# Design review: an antibody Fv against chloroplast IF-1

The binder covered a surface of strands and loops, edged by a helix, on chloroplastic translation initiation factor IF-1 from Magnoliopsida. This patch mixed tyrosine, methionine and leucine side chains with polar and charged ones.

Target sequence: MKEQKFIHEGLITESLPNGMFRVRLDNKDVILGYVSGRIRRSFIRILPGDRVKIEVSCYDSTRGRIIYRLRNKDSND

Starting Fv: VH: QITLKESGPTLVKPTQTLTLTCTVSGFSLTSYIVHWIRQPPGKALEWLGVIFRNGKTAYNAAFMSRLTITKDNSKNQVVLTMNNMDPVDTATYYCARDITGSRALDYWGQGTLVTVSS VL: DIQMTQSPSSLSASVGDRVTITCKASQDIVAFLAWYQQKPGKAPKLLIYDASSRHTGVPDRFSGSGYGTDFTFTISSLQPEDIATYFCQQTLDIQFTFGQGTKLEIK

Structure prediction before any mutation:
């Protein structure tokens, strides 16, 4: 009934059509990522190689909402 | 050859409980998710509910007090139970598989018309 | 619930015509939109998922586009076998909702 959502971290491995992404989570699951809300309004560009924070529902772990692009790498990938 | 087939009674009296069975072939219920959808004659499709791969369920809020969806992975069966049927529940009932991630309904059963009348 | 509004409700066109149907969501559904074809007495058949991806075996004349709230389905050159009702569905929220449908007839 009550939808719980969990924040995961992962790597964008592929850009897919229509603003979707293949995301490999740090737990090794591969899921469908999508962008909405803040990310989309800010026109932040998500690319393969980016690390992201992604919100995943406890009911459906096969997709998640990308909420943050992480920029903590030395190389600025 | 992915198939889904709905079976069960085609005539139900008001207040009775409807039980429909969806039998699937060509895929595993441990890997794919099955939904129940209905369509009253001449009207739009109405989603009823889903059973996820892990057995957890979600139901249409308008019907949730009357719905139960269960499955038996080894028998390739997904069962819809709908209590307290009313003539307005007359519809064709479908089961359908979704595309993982996308949740679009890629394969549908042929549907079964259930008539609720005295 | 996310309401899906389709237009037009019915449409008559000639073989070879370009046909366009629109679907509007009451809130942002990103690209989680599917298009279905339903012929009389038959189950729905998936044509387009994720707004623009054709399902396996769907002819090239069928296409979809859109993002957010406004979506378009197009048949580039209408064929006699395309007589059907077409409808959209949002798949973002688990409370799946469908458009009311567009009945397509051939003149």
């Amino acid at each position: 009934m009550k939808e719980q959502k969990f924040i995961h971290e992962g790597l964008i491995t592929e850009s897919l059509p229509n603003g979707m992404f293949r995301v490999r989570l740090d737990n090794k699951d591969v899921i469908l990522g999508y962008v909405s809300g803040r990310i989309r309004r800010s026109f932040i560009r998500i690319l393969p190689g980016d690390r992201v924070k992604i919100e995943v529902s406890c009911y459906d772990s096969t997709r998640g909402r990308i909420i943050y692009r992480l920029r903590n790498k030395d190389s600025n990938d | 050859q992915i198939t889904l087939k709905e079976s069960g009674p085609t005539l139900v009296k008001p207040t009775q409980t409807l039980t429909l069975t969806c039998t699937v072939s060509g895929f595993s219920l441990t890997s794919y998710i099955v939904h129940w959808i209905r369509q009253p004659p001449g009207k739009a499709l109405e989603w009823l509910g889903v059973i996820f791969r892990n057995g957890k369920t979600a139901y249409n809020a308008a019907f949730m007090s009357r719905l139960t969806i269960t499955k038996d992975n080894s028998k390739n069966q997904v069962v819809l139970t709908m209590n307290n049927m009313d003539p307005v529940d007359t519809a064709t009932y479908y089961c359908a598989r979704d595309i993982t991630g996308s949740r679009a309904l890629d394969y549908w059963g042929q549907g079964t018309l259930v008539t609720v009348s005295s | 619930d996310i309401q899906m509004t389709q237009s037009p409700s019915s449409l008559s066109a000639s073989v070879g015509d370009r046909v366009t149907i629109t679907c509007k969501a009451s809130q942002d559904i990103v690209a989680f939109l599917a298009w279905y074809q339903q012929k009389p007495g038959k189950a729905p058949k998936l044509l387009i998922y994720d707004a623009s991806s054709r399902h396996t075996g769907v002819p090239d004349r069928f296409s979809g586009s859109g993002y957010g709230t406004d979506f378009t389905f197009t048949i580039s050159s209408l064929q006699p076998e395309d007589i059907a009702t077409y409808f959209c569905q949002q798949t973002l929220d688990i409370q799946f909702t469908f458009g009311q449908g567009t009945k397509l007839e051939i003149k």

Every structure and binding effect described here was computed rather than measured. Numbering is sequential along each chain. Binder residues are marked heavy or light, and all others belong to the target. The baseline is the best design so far.

## Variant 1

The heavy R53K + heavy S102T + light F32L + light F96A mutant was predicted to bind far less avidly than the starting baseline. Light Phe32 had rested against target Met20, Leu32, Tyr34 and Arg63, and heavy Ser102 had formed a backbone hydrogen bond with Arg63. The other two positions had made little or no contact. No reliable complex emerged to show which change mattered.

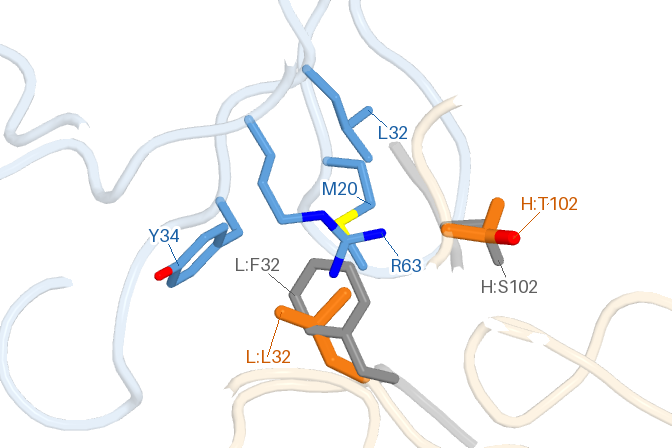
Light F32L + heavy S102T, with old side chains in gray, new ones in orange, and target Met20, Leu32, Tyr34 and Arg63 in blue. The close-ups each come from a single predicted structure, whose polar contacts are dashed; the text follows the consensus of the predictions, so the two can differ.

## Variant 2

If light A31H + light T91D were introduced, binding was expected to weaken sharply. Light Ala31 had sat against Asn18, and light Thr91 had made a backbone hydrogen bond with Arg63. Crowding by histidine or burial of the aspartate's charge could have been responsible, but the mutant could not be placed with confidence.

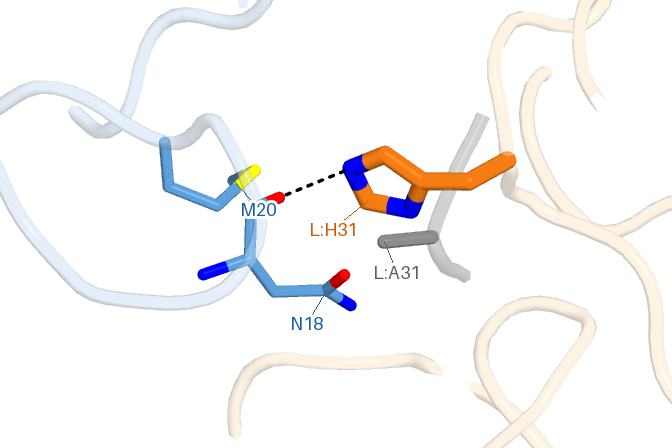
Light A31H beside target Asn18 and Met20.

## Variant 3

Once heavy R103T + light D28Y + light V30F + light F32Y were introduced, the modelled interaction weakened greatly. The mutations removed the binder's side of two salt bridges, heavy Arg103 to Asp60 and light Asp28 to Arg40, and enlarged both CDR-L1 residues touching Tyr34. Lost charge pairing and crowding were both plausible causes, with no dependable structure to separate them.

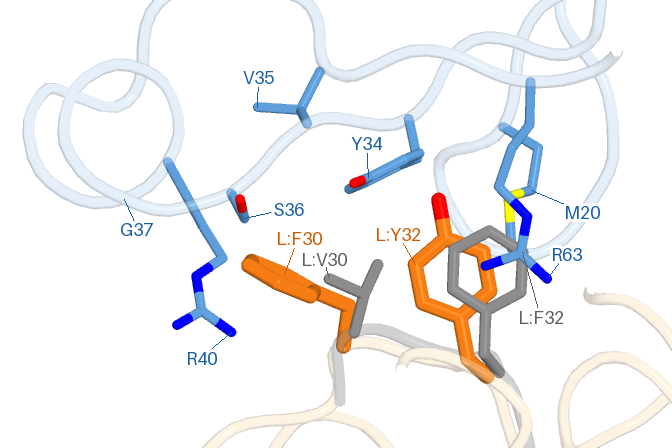
Light F32Y + light V30F, overlaid on the baseline pose near target Met20, Tyr34, Arg40 and Arg63.

## Variant 4

When it came to heavy S102T + light F32L, predicted binding got much worse. This pair from variant 1 was enough to leave the binding mode unresolved. Leucine may have covered target Met20, Leu32 and Tyr34 less fully than a flat ring, or threonine's branch may have crowded CDR-H3 near Arg63.

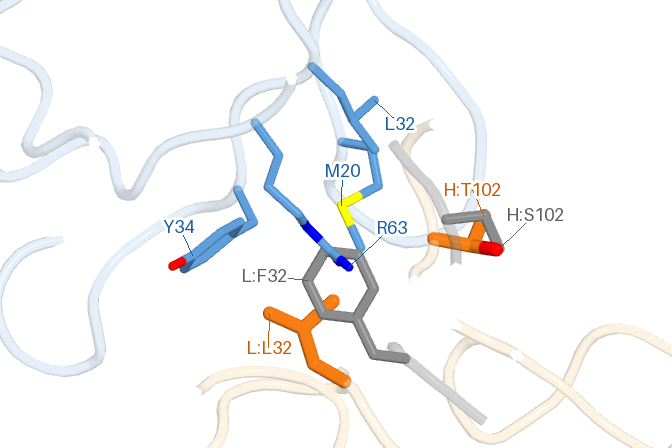
Light F32L + heavy S102T with target Met20, Leu32, Tyr34 and Arg63.

## Variant 5

The computed verdict on heavy F52I + heavy A58K was a probable gain in affinity. In CDR-H2, heavy Ile52 still lay against Tyr59, and heavy Lys58 reached the same ring where alanine had made no lasting contact. The longer side chain may have helped, although the mutations were not tried separately. Heavy Gly101 lost its backbone hydrogen bond to Thr62. Both mutations entered the baseline.

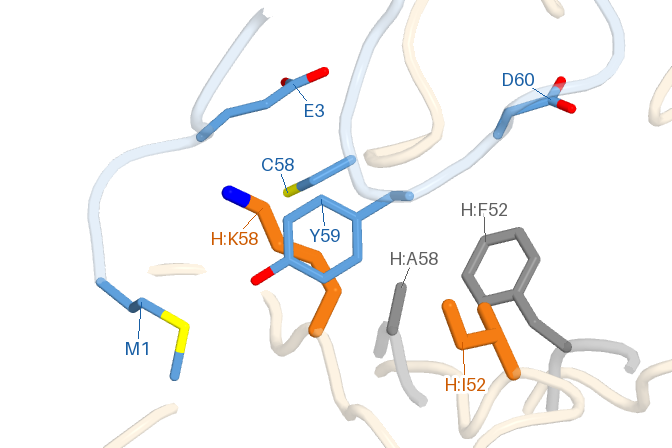
Heavy F52I + heavy A58K near target Glu3, Cys58, Tyr59 and Asp60.

## Variant 6

For heavy K58V + heavy T100N + light A31W + light F32L, the predicted consequence was much poorer binding. The replaced residues had touched Tyr59, Thr62, Asn18 and the Met20 patch, respectively. Tryptophan may have been too bulky beside Asn18, but no credible complex was available to check this.

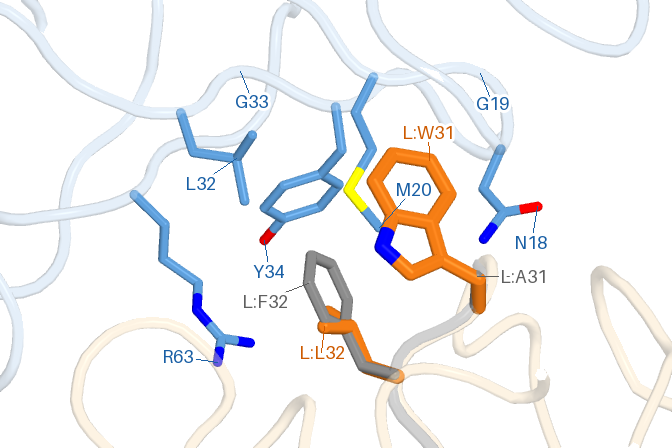
Light A31W + light F32L, superimposed on the baseline pose by target Asn18, Met20, Tyr34 and Arg63.

## Variant 7

The heavy K58I + heavy R103Y mutant was expected to bind far less avidly than the baseline. Heavy Lys58 had leaned on Tyr59, while heavy Arg103 had paired with Asp60 despite lying near the like-charged Arg63. Losing that salt bridge was a plausible cost, though the new geometry remained uncertain.

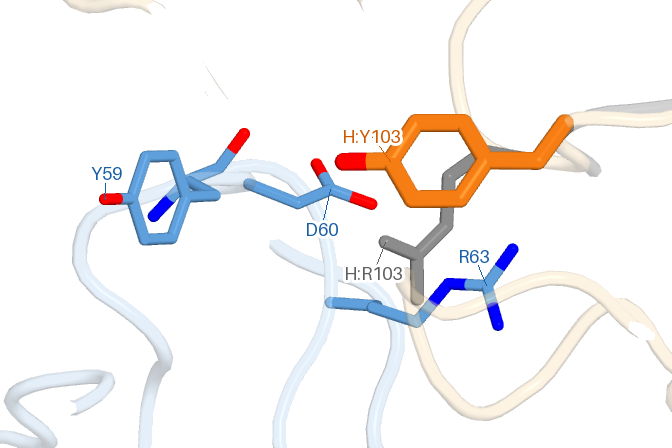
Heavy R103Y, laid onto the baseline pose beside target Tyr59, Asp60 and Arg63.

## Variant 8

If heavy I33H + heavy I52F + light I94Y + light Q95P were introduced, binding was predicted to improve. In CDR-H1, heavy His33 touched and hydrogen-bonded to Asp60, where isoleucine had lacked a steady partner. The restored heavy Phe52 spanned Tyr59 and Asp60. Nearby, heavy Arg53 gained a hydrogen bond to Ser61, and heavy Asn54 bonded to the backbone of Cys58 and Tyr59.

Light position 94 gave up its Tyr59 contact, light position 95 stayed off the target, and light Asp28 lost a hydrogen bond to the Gly37 backbone. The gain therefore seemed to come from a better polar fit on the heavy side. All four mutations were carried forward.

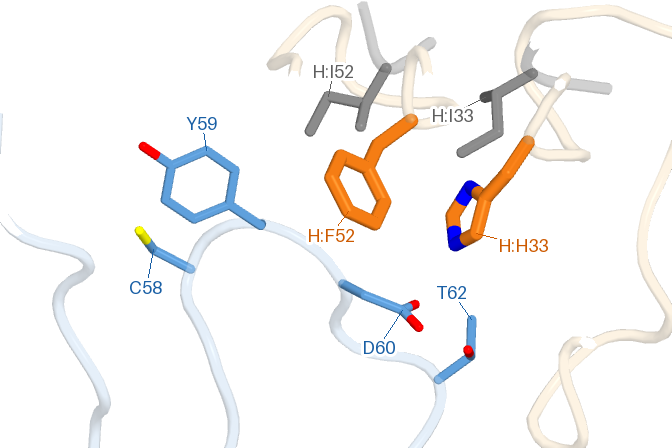
Heavy I52F + heavy I33H with target Cys58, Tyr59, Asp60 and Thr62.

## Variant 9

Once heavy S102A + light S52G were introduced, the computed interaction weakened severely. Heavy Ala102 kept the backbone hydrogen bond to Arg63, but light Gly52 only grazed Asn18, to which serine had hydrogen-bonded. Heavy Arg53 also lost its bond to Ser61. The serine hydroxyls may have helped organize their loops, since these contact changes hardly explained so large a drop.

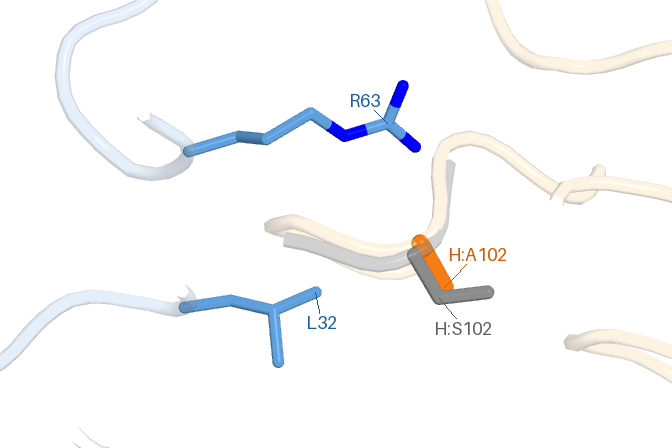
Heavy S102A beside target Leu32 and Arg63.

## Variant 10

As for heavy F52H + heavy G101S + heavy S102L + light L92H, modelled binding got far worse. Heavy Phe52 had covered Tyr59 and Asp60, and the other three residues had all made backbone hydrogen bonds with Arg63. Larger side chains may have distorted CDR-H3 there, but no trustworthy arrangement was found.

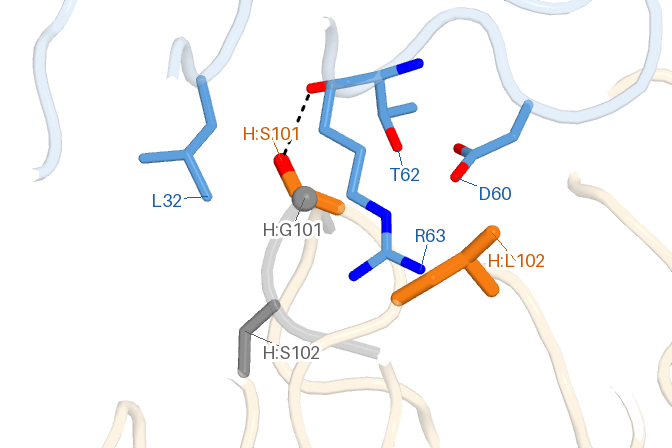
Heavy G101S + heavy S102L near target Leu32, Asp60, Thr62 and Arg63.

## Variant 11

The prediction for light A31G + light L92F read as a probable gain in affinity. Light Phe92 retained leucine's contact with Tyr34 and its backbone hydrogen bond to Arg63. Light Gly31 merely brushed Asn18 and Met20, whereas alanine had pressed against Asn18. A ring may have suited Tyr34 better, or glycine may have eased the fit of CDR-L1; the contacts did not settle it. Both mutations joined the baseline.

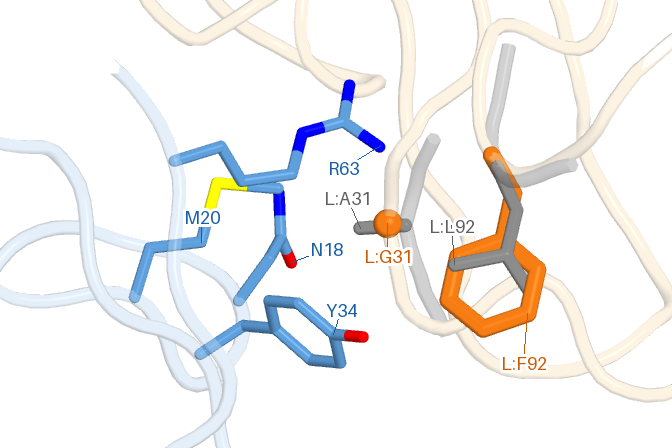
Light L92F + light A31G with target Asn18, Met20, Tyr34 and Arg63.

## Variant 12

For heavy N54I + heavy R103Q + light F32E + light T91V, the expected consequence was a large loss of binding. The mutations removed the amide that bonded to the Cys58 and Tyr59 backbone and the charge that paired with Asp60. They also put an acid at the largely nonpolar Met20 patch and altered a partner of Arg63. Any of these could have hurt, and the complex was not reliably modelled.

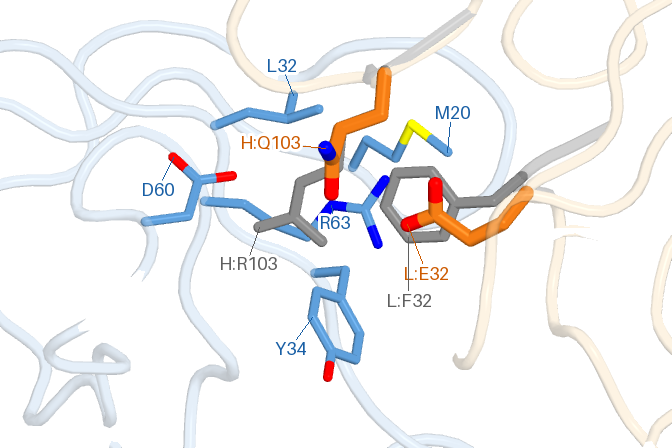
Light F32E + heavy R103Q, overlaid on the baseline pose with target Met20, Tyr34, Asp60 and Arg63.

## Variant 13

The heavy G55D + heavy K58A + heavy R103Y + light F32L mutant was predicted to bind less avidly than the baseline. Heavy Ala58 lost lysine's salt bridge to Glu3 and its contact with Tyr59. Heavy Tyr103 offered Asp60 a hydrogen bond in place of a salt bridge, light Leu32 fell short of target Leu32, and heavy position 55 remained out of contact. New contacts, including a hydrogen bond from light Tyr94 to Glu3, apparently did not compensate.

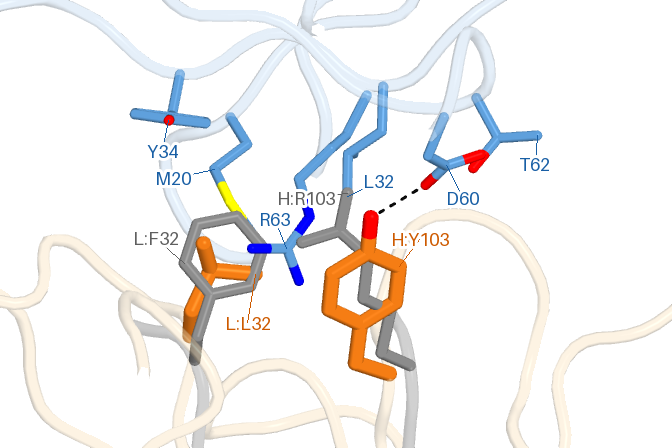
Light F32L + heavy R103Y near target Met20, Leu32, Tyr34, Asp60 and Arg63.

## Variant 14

If heavy F52V + light S52R were introduced, binding was expected to weaken. Heavy Val52 only skimmed Cys58 and Tyr59, and neighboring contacts thinned, including the salt bridge from heavy Lys58 to Glu3. This suggested that the phenyl ring had helped seat CDR-H2. Light Arg52 lay against Pro17 and Asn18 but lacked serine's hydrogen bond, another possible cost.

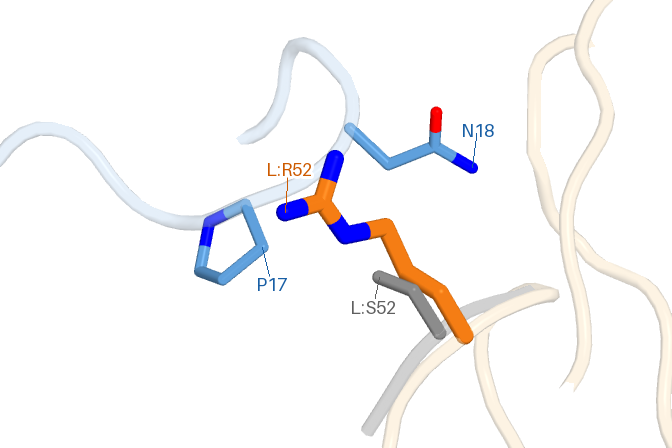
Light S52R beside target Pro17 and Asn18.

## Variant 15

Once heavy T57Y + light F92Y were introduced, the predicted interaction persisted essentially unaltered. Heavy position 57 still scarcely reached Tyr59, and light Tyr92 kept phenylalanine's contacts with Tyr34 and Arg63. The added hydroxyl seemed tolerated, but neither mutation was retained.

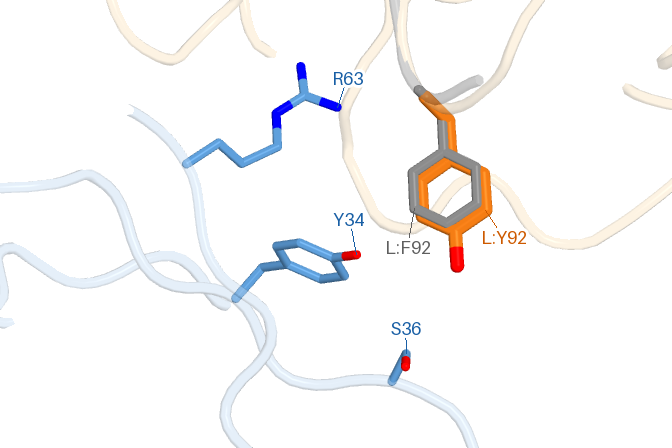
Light F92Y with target Tyr34, Ser36 and Arg63.

## Variant 16

When it came to heavy H33I + heavy T100P + light G31A + light F32L, computed binding got worse. Heavy Ile33 lost the hydrogen bond to Asp60, heavy Asn54 lost its bonds to the target backbone, and light Leu32 kept only Met20 among the ring's former partners. Heavy Pro100 still touched Thr62 and light Ala31 gained contact with Asn18 and Met20, so the other two mutations seemed the likelier causes.

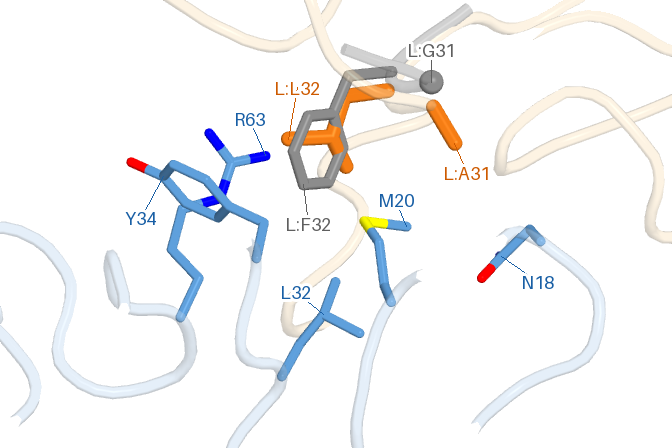
Light F32L + light G31A near target Asn18, Met20, Leu32, Tyr34 and Arg63.

## What this target wants from a binder

Variant 11 ranked best overall, with predicted binding far better than the start and a moderately confident interface. Its net changes were heavy I33H + heavy A58K + light A31G + light L92F + light I94Y + light Q95P.

Final Fv: VH: QITLKESGPTLVKPTQTLTLTCTVSGFSLTSYHVHWIRQPPGKALEWLGVIFRNGKTKYNAAFMSRLTITKDNSKNQVVLTMNNMDPVDTATYYCARDITGSRALDYWGQGTLVTVSS VL: DIQMTQSPSSLSASVGDRVTITCKASQDIVGFLAWYQQKPGKAPKLLIYDASSRHTGVPDRFSGSGYGTDFTFTISSLQPEDIATYFCQQTFDYPFTFGQGTKLEIK

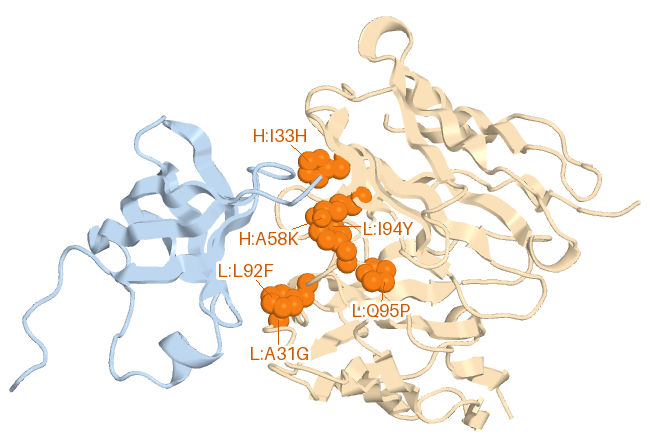
The whole final complex, with the target in pale blue, the binder in pale orange and side chains that differ from the start as orange spheres.

Because mutations always came in groups, preferences at single positions remain inferences. Along the target loop from Cys58 to Thr62, the predictions favored a hydrogen-bonding histidine at heavy 33, a phenyl ring at heavy 52 and an amide at heavy 54. They also favored long, positive side chains, with heavy Lys58 reaching Glu3 and Tyr59 and heavy Arg103 pairing with Asp60.

Over the strands, they favored phenylalanine at light 32 and either phenylalanine or tyrosine at light 92. Compact heavy Gly101, heavy Ser102 and light Thr91 supplied backbone hydrogen bonds with Arg63, while Asn18 appeared to suit a small residue at light 31 and a serine hydroxyl at light 52.

The predictions argued against adding bulk at heavy 101 or light 31, and above all against replacing light Phe32, heavy Ser102 or heavy Arg103. Every variant that changed one of these three ranked below its baseline, even when the substitution looked conservative.